The target is ribonuclease VapC from Truepera.

Target sequence: MIGLDTGVFIRLLKEDKGALELWDEVTAGPQEEALVSCITLYELQRSGLRGLTEGEKTDRFLDALPQVCSILWLRDAESMRRATRLAHGNGLAMADALILFSLIEAGAEVIYTTDSDFEAYKAGPRIVRL

Starting nanobody, numbered sequentially rather than by an antibody scheme: QVQLVESGGGSAQPGGSLRLSCAVSGSIHSLVALGWFRQAPGKQRELVARIVAKGGATNYADSVKGRFTISRDNGWNTVYLQSNSLKPEDSAVYYCNVMIFNVRLADYDDYWGQGTQVTVSS

In silico complex, binder last:
């Protein structure tokens, strides 16, 4: 199972070559499972509203994501407590910690990211920076 | 490129059955759904049945519910339409369809087969 953070999707919306190649690998078969945090849905919507990404393209992308990726929802208080401990112990901002925690808990073996803060995390899945 | 080849069409009497098959080959990225559409002479192509890749949910046209069943193999390389209790109004060219999400355009794309004729005697 492969985890993707928000930065990967921002690059996809901007048609970055490396991100497009990664997408093709991750989605090559219906048995492949691409994992995406629900926090990423929020961040992508905000990027479209703020003009970082093109609004109509971002909206269409957001509508399609649940049909192509597995969306990871935050489920209960204990999960939030574990994510908080992860954030505190690693100096992560809330959004980054919720994304990272969700991907780890879902069993991501590899996480692709554009965020250098994730590279310092050595206690779980392999982190690959684009 | 993606190629779709339908088979199993032909003639049937009212109340009869046919099983349509569609072989899917080529590289598929971002698969959304597999489906069957049909087009009778002078009419628009209409959805008959669809199976969604994530979760496997099925959807049927009202005119075929309870009579037709869509299925697929484990690898999503073949999609089937078991067509039972056939009626003359089921006569049409049946097309296999693959729907993907084109990430570059942020939009859906469809691939179509050449079609297979189903004819039910009146």
């Amino acid at each position: 199972m492969i985890g993707l953070d928000t930065g990967v999707f921002i690059r996809l919306l901007k048609e970055d070559k490396g991100a497009l190649e990664l997408w093709d690998e991750v989605t090559a078969g219906p048995q492949e499972e691409a994992l995406v945090s629900c926090i990423t849905l929020y961040e992508l919507q905000r990027s479209g509203l703020r003009g970082l990404t093109e609004g109509e393209k971002t909206d269409r992308f957001l509508d399609a994501l649940p049909q192509v990726c597995s969306i990871l929802w935050l489920r209960d208080a204990e999960s939030m407590r574990r994510a908080t401990r992860l954030a505190h112990g690693n100096g992560l901002a809330m959004a980054d910690a919720l994304i990272l925690f969700s991907l780890i808990e879902a069993g991501a073996e590899v996480i692709y990211t554009t965020d250098s803060d994730f590279e310092a995390y050595k206690a779980g899945p392999r982190i690959v920076r684009l | 490129q993606v190629q779709l080849v339908e088979s199993g069409g032909g003639s049937a009497q009212p109340g009869g059955s046919l099983r349509l098959s569609c072989a899917v080959s080529g590289s598929i990225h971002s698969l959304v759904a597999l489906g069957w559409f049909r087009q009778a002479p002078g009419k628009q192509r209409e959805l008959v049945a669809r199976i969604v890749a994530k979760g496997g949910a099925t959807n049927y046209a009202d005119s075929v519910k309870g009579r037709f069943t869509i299925s697929r193999d484990n690898g999503w390389n073949t999609v089937y339409l078991q067509s039972n209790s056939l009626k003359p109004e089921d006569s049409a060219v049946y097309y296999c369809n693959v729907m993907i999400f084109n990430v570059r355009l942020a939009d859906y794309d469809d691939y179509w087969g050449q079609g297979t004729q189903v004819t039910v005697s009146s």

However plausible they look, the structures and binding effects below are predictions, not measurements.

## Design 1: M99R

The M99R variant is assessed here, and its predicted binding is stronger than that of the starting nanobody. Neither methionine nor arginine makes lasting contact with the target from this CDR3 position, so the contacts don't explain the gain. This design becomes the running best.

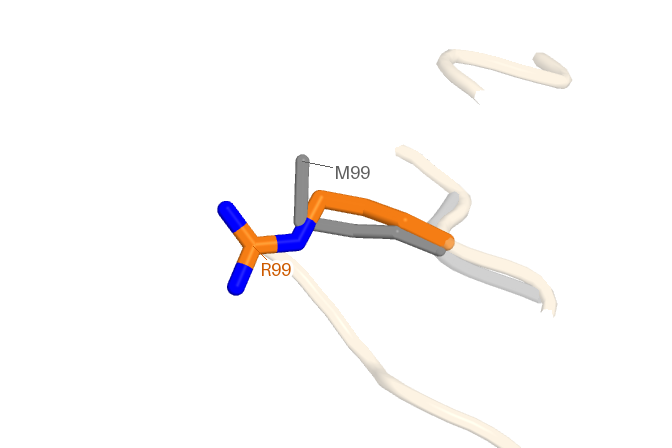
M99R, with the old side chain in gray and the new in orange; target residues, blue in close-ups, are too distant to appear here. Throughout, dashed lines are the polar contacts of just the one model drawn; the description keeps to bonds found in a majority of the models.

## Design 2: S30W and R104K

What S30W and R104K do to predicted binding is leave it about where it is. In CDR1, S30 hydrogen-bonds to target W23 and T27, whereas tryptophan packs among target F9, W23, L65, V68 and C69. In CDR3, R104's contacts with target E15 and K57 give way to a lysine salt bridge with D24, and the pose shifts. New hydrophobic packing may offset the lost hydrogen bonds, but the two effects can't be separated. Neither substitution is kept.

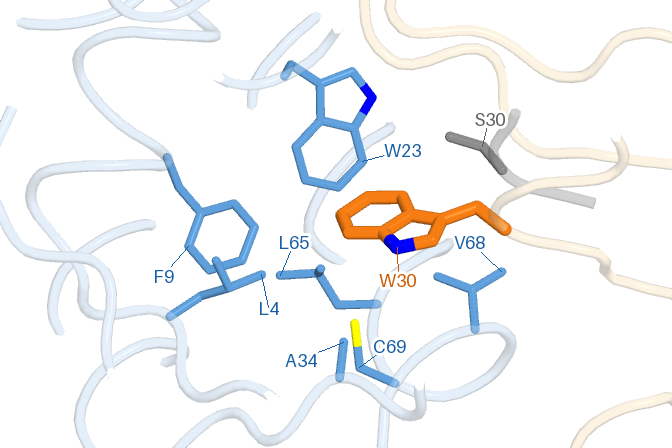
S30W, with target residues including F9, W23, L65, V68 and C69.

## Design 3: K54R

If K54R is introduced, the computed verdict is no real change. This CDR2 lysine lies against target Q67, V68 and C69. Arginine loses V68 but adds a salt bridge to target E33 and hydrogen bonds to S70 and the C69 backbone. Those polar contacts may only repay the cost of shedding water. K54 stays.

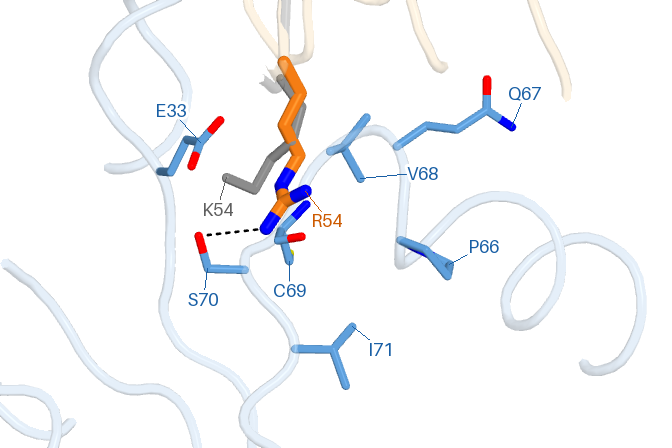
K54R, with target E33 and the stretch from P66 to I71.

## Design 4: V103E and L105Y

With V103E and L105Y in place, predicted binding is weaker than for the running best. In CDR3, V103 sits against hydrophobic target residues L12, W23 and F61. Glutamate touches target L20 and hydrogen-bonds to W23, but leaves L12 and F61 and brings its negative charge near D24. Binder position 105 keeps its backbone hydrogen bond to target R60, so the glutamate is the likelier cause, though it isn't tested alone. Both are dropped.

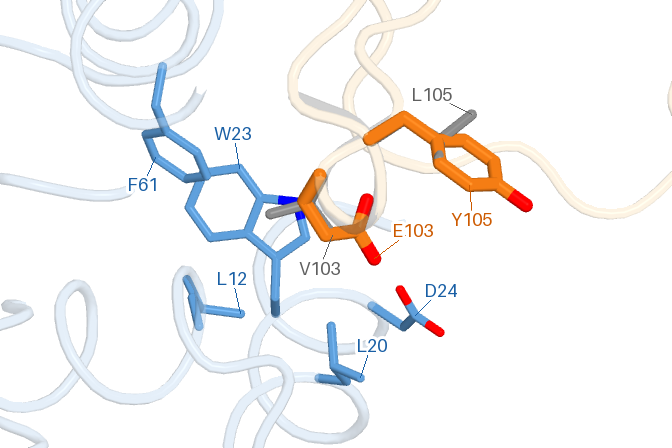
V103E and L105Y, with target L12, L20, W23, D24 and F61.

## Design 5: L105I

Here the variant is L105I, and its modelled binding is on par with the running best. Either residue bonds to target R60 through the backbone, which probably makes the side chain's branching unimportant. Next door, binder R104 trades target E15 and K57 for L20 and a salt bridge with D24, with no net benefit. Leucine is retained.

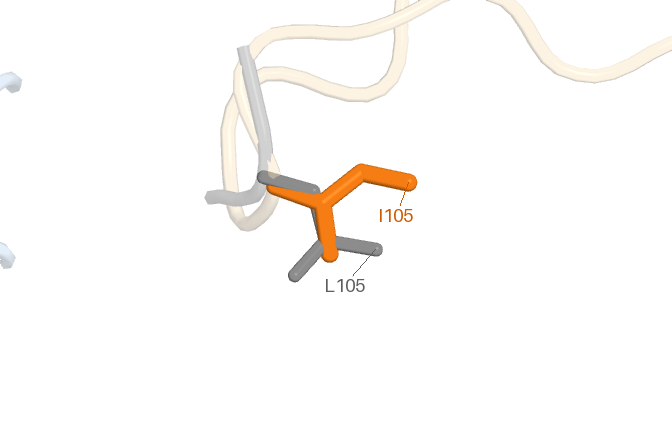
L105I, with no target residue near enough to draw.

## Design 6: L31W

What L31W does to computed binding is leave it essentially as is. This CDR1 leucine only grazes target Q67, while tryptophan rests on target G29 and P30 and hydrogen-bonds to the A28 backbone. Meanwhile, binder R104 and A106 lose their packing against target E15 and F61, respectively, which may cancel any gain. The running best is unchanged.

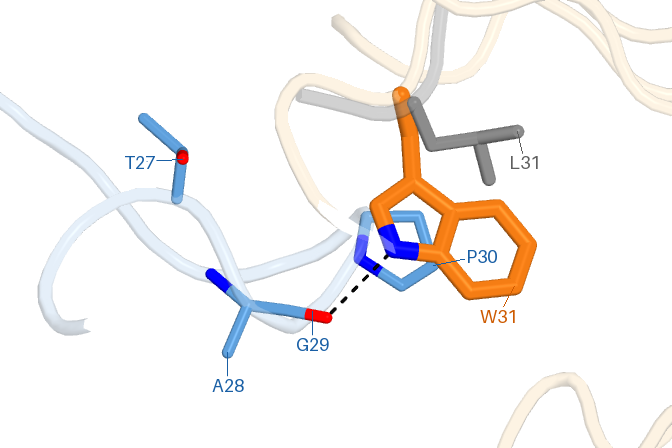
L31W, with target T27, A28, G29 and P30.

## Design 7: H29R

If H29R is introduced, binding is expected to stay about the same. Both side chains lie along target D24 and A28 from CDR1, and arginine adds a hydrogen bond to the D24 backbone. Neighbouring binder S30 loses its backbone hydrogen bonds to target T27, so this looks like an even trade. H29 stays.

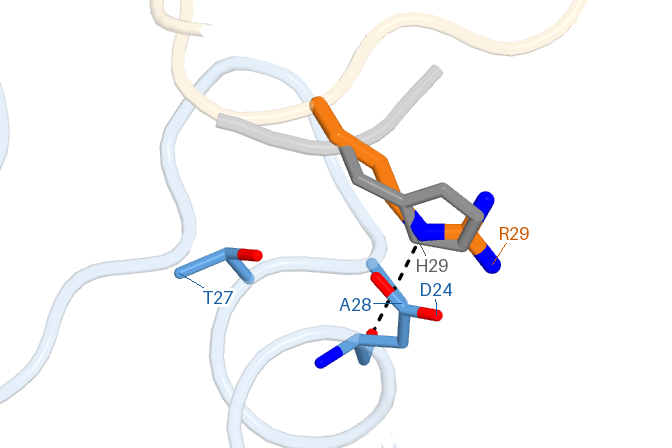
H29R, with target D24, T27 and A28.

## Design 8: L105G

With L105G in place, predicted binding is about the same as for the running best. The backbone hydrogen bond to target R60 survives removal of the side chain, although binder A106 loses touch with target F61. Leucine's bulk apparently contributes little here. Glycine is not carried forward.

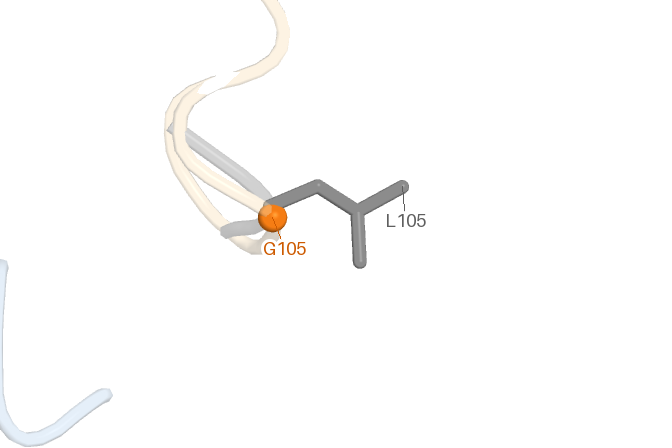
L105G, with no target residue close enough to show.

## Design 9: A57G and L105S

This variant combines A57G and L105S, and its predicted binding is stronger than that of the running best. Binder position 57, in CDR2, has no persistent target contact before or after, and S105 makes the same backbone bond to target R60 as leucine. Binder R104 moves from target E15 to L20, but it also does so in design 5 without benefit. Altered loop flexibility or solvation could be responsible, though the contacts don't settle it and neither substitution can take sole credit. Both join the running best.

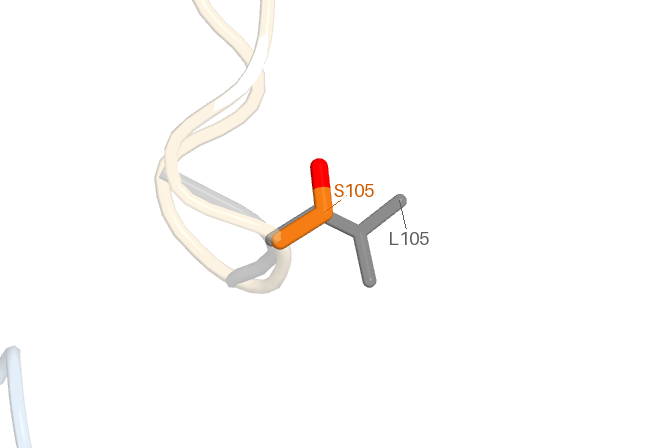
L105S, with no target residue within drawing range.

## Design 10: S30G

What S30G does to predicted binding is weaken it. Glycine preserves this CDR1 position's backbone hydrogen bonds to target T27, but has no hydroxyl to bond with target W23 and T27. Since no other contacts change, the serine side chain itself seems to matter. S30 is retained.

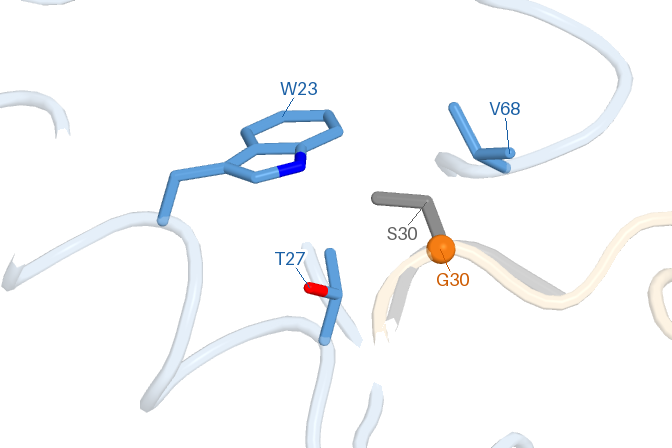
S30G, with target W23, T27 and V68.

## Design 11: V52A

If V52A is introduced, the computed verdict for binding is improvement. Neither residue holds a contact with the target from this CDR2 position, and the changes appear in CDR3. Binder F101 and A106 gain packing against target R60, and R104 forms a salt bridge with target D24, while R104 and S105 lose their backbone bonds to target K57 and R60. The smaller side chain may let the loops settle differently. V52A enters the running best.

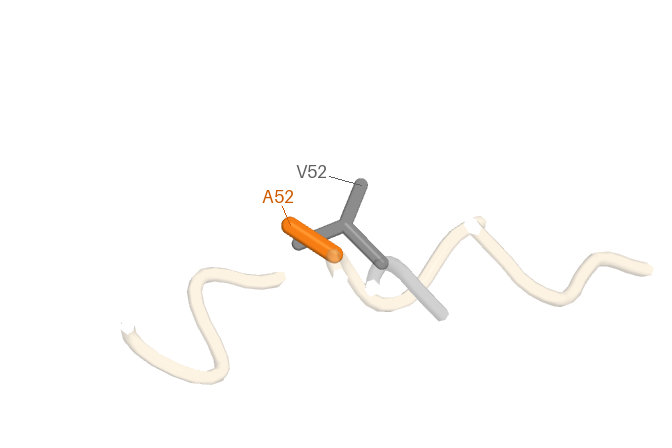
V52A, with no target residue near enough to appear.

## Design 12: F101L

With F101L in place, modelled binding roughly matches the running best. In CDR3, phenylalanine covers target R60, F61 and A64, and leucine covers F61, A64 and V68, suggesting that this helical patch needs a hydrophobic partner but not necessarily a ring. Binder R104 also switches its salt bridge from target D24 to E15. F101 stays.

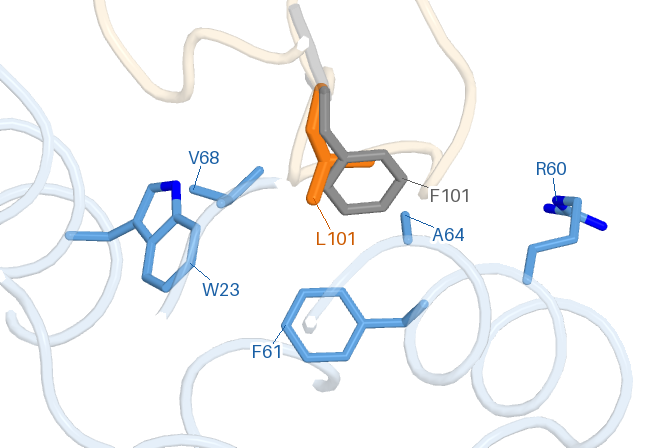
F101L, with target W23, R60, F61, A64 and V68.

## Design 13: H29F and K54W

The variant assessed here carries H29F and K54W, and its predicted binding is far weaker than that of the running best. Where histidine touches target D24 and A28, phenylalanine reaches I2, W23, V26, T27 and E32. Tryptophan keeps the lysine's contacts with target V68 and C69 but exchanges Q67 for E33. Binder S30 loses its packing against target W23 and its backbone bonds to T27. The bulky rings may displace CDR1, although those backbone bonds also disappear harmlessly in design 7, so their loss alone is an unlikely explanation. Neither substitution is tested separately, and both are discarded.

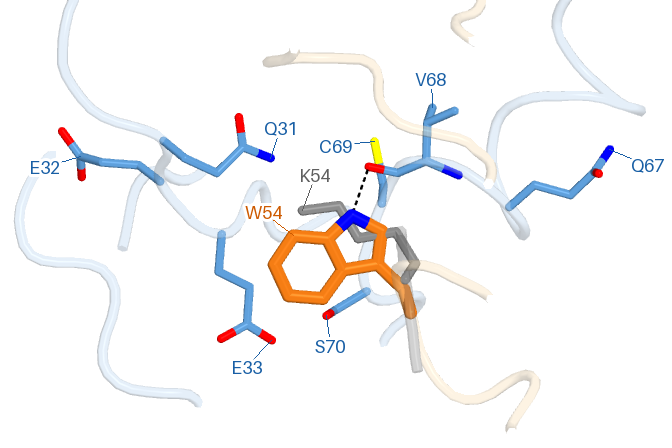
K54W, with target Q31 to E33 and Q67 to S70.

## Design 14: V103Y and Y108I

What V103Y and Y108I do to computed binding is weaken it sharply. In CDR3, tyrosine at 103 keeps target W23 and reaches L12 and L20, but gives up valine's contact with F61. Isoleucine at 108 still touches target A64 but cannot replace tyrosine's hydrogen bond to Q67. An oversized residue at 103 and the missing bond may both contribute, and binder R104 also loses its salt bridge with target D24. Neither substitution is kept.

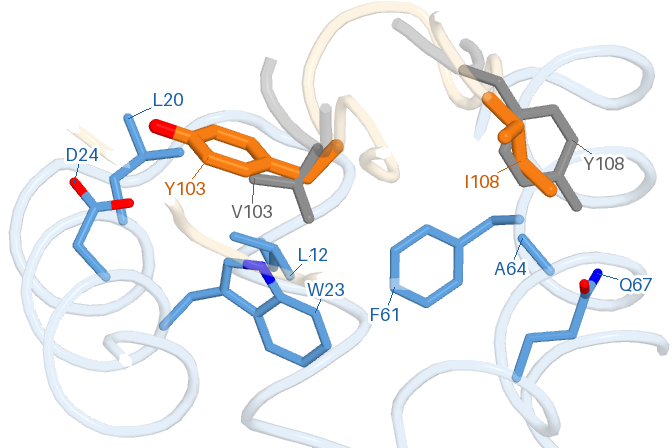
V103Y and Y108I, with target residues including L12, L20, W23, F61, A64 and Q67.

## Design 15: Y108S

If Y108S is introduced, binding is expected to suffer. Tyrosine lies against target A64 and hydrogen-bonds to Q67, while serine does neither, presumably because its hydroxyl can't reach that far. Binder R104 again loses its bridge to target D24. This supports a role for both the ring and the hydroxyl of Y108, which stays.

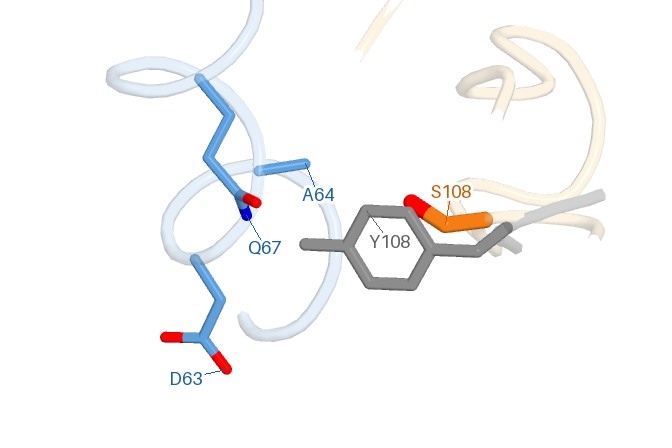
Y108S, with target D63, A64 and Q67.

## Design 16: S30E

With S30E in place, predicted binding falls below that of the running best. Glutamate keeps serine's hydrogen bond to target W23 and the backbone bonds to T27, but loses the side-chain bond to T27 and the contact with V68. It also puts a carboxylate near target D24, so charge repulsion probably contributes, as it may in design 4. The substitution is dropped.

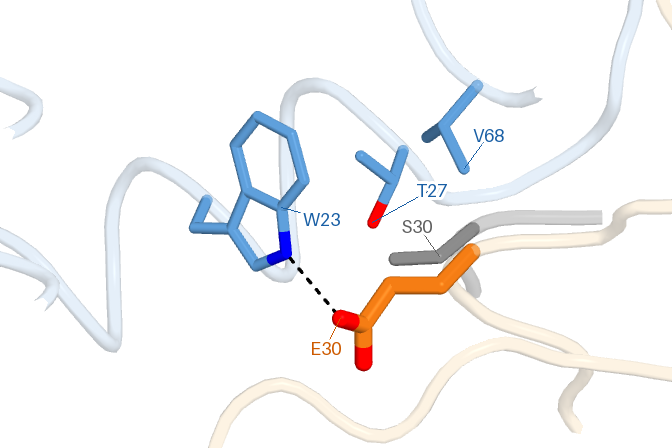
S30E, with target W23, T27 and V68.

## What the predictions favor

The overall best is design 11, carrying V52A, A57G, M99R and L105S. It is predicted to bind far better than the starting nanobody, with a confidently modelled interface.

Its sequence: QVQLVESGGGSAQPGGSLRLSCAVSGSIHSLVALGWFRQAPGKQRELVARIAAKGGGTNYADSVKGRFTISRDNGWNTVYLQSNSLKPEDSAVYYCNVRIFNVRSADYDDYWGQGTQVTVSS

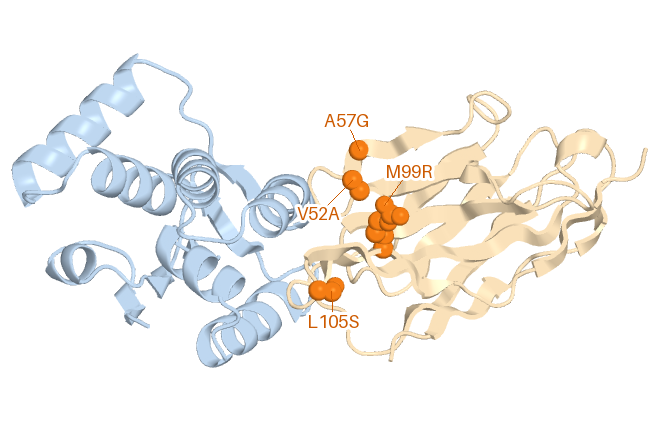
The whole final complex, with the target pale blue, the binder pale orange and side chains that differ from the start as orange spheres.

None of the retained side chains makes sustained contact with the target, so their benefit is presumably indirect. The interface rests mainly on binder H29 and S30 in CDR1, K54 in CDR2, and F101, V103, R104, A106 and Y108 in CDR3.

The predictions favor a small hydroxyl at binder position 30 for target W23 and T27, a compact hydrophobic residue at 103 against target W23 and F61, and tyrosine at 108 to span target A64 and Q67. Phenylalanine or leucine suits 101, histidine or arginine suits 29, and lysine or arginine suits 54. A positive residue at 104 can pair with target D24 or E15, while 105 tolerates varied side chains. The things to avoid are negative charges near target D24, glycine at 30, a short side chain at 108, and the pairings H29F with K54W and V103Y with Y108I.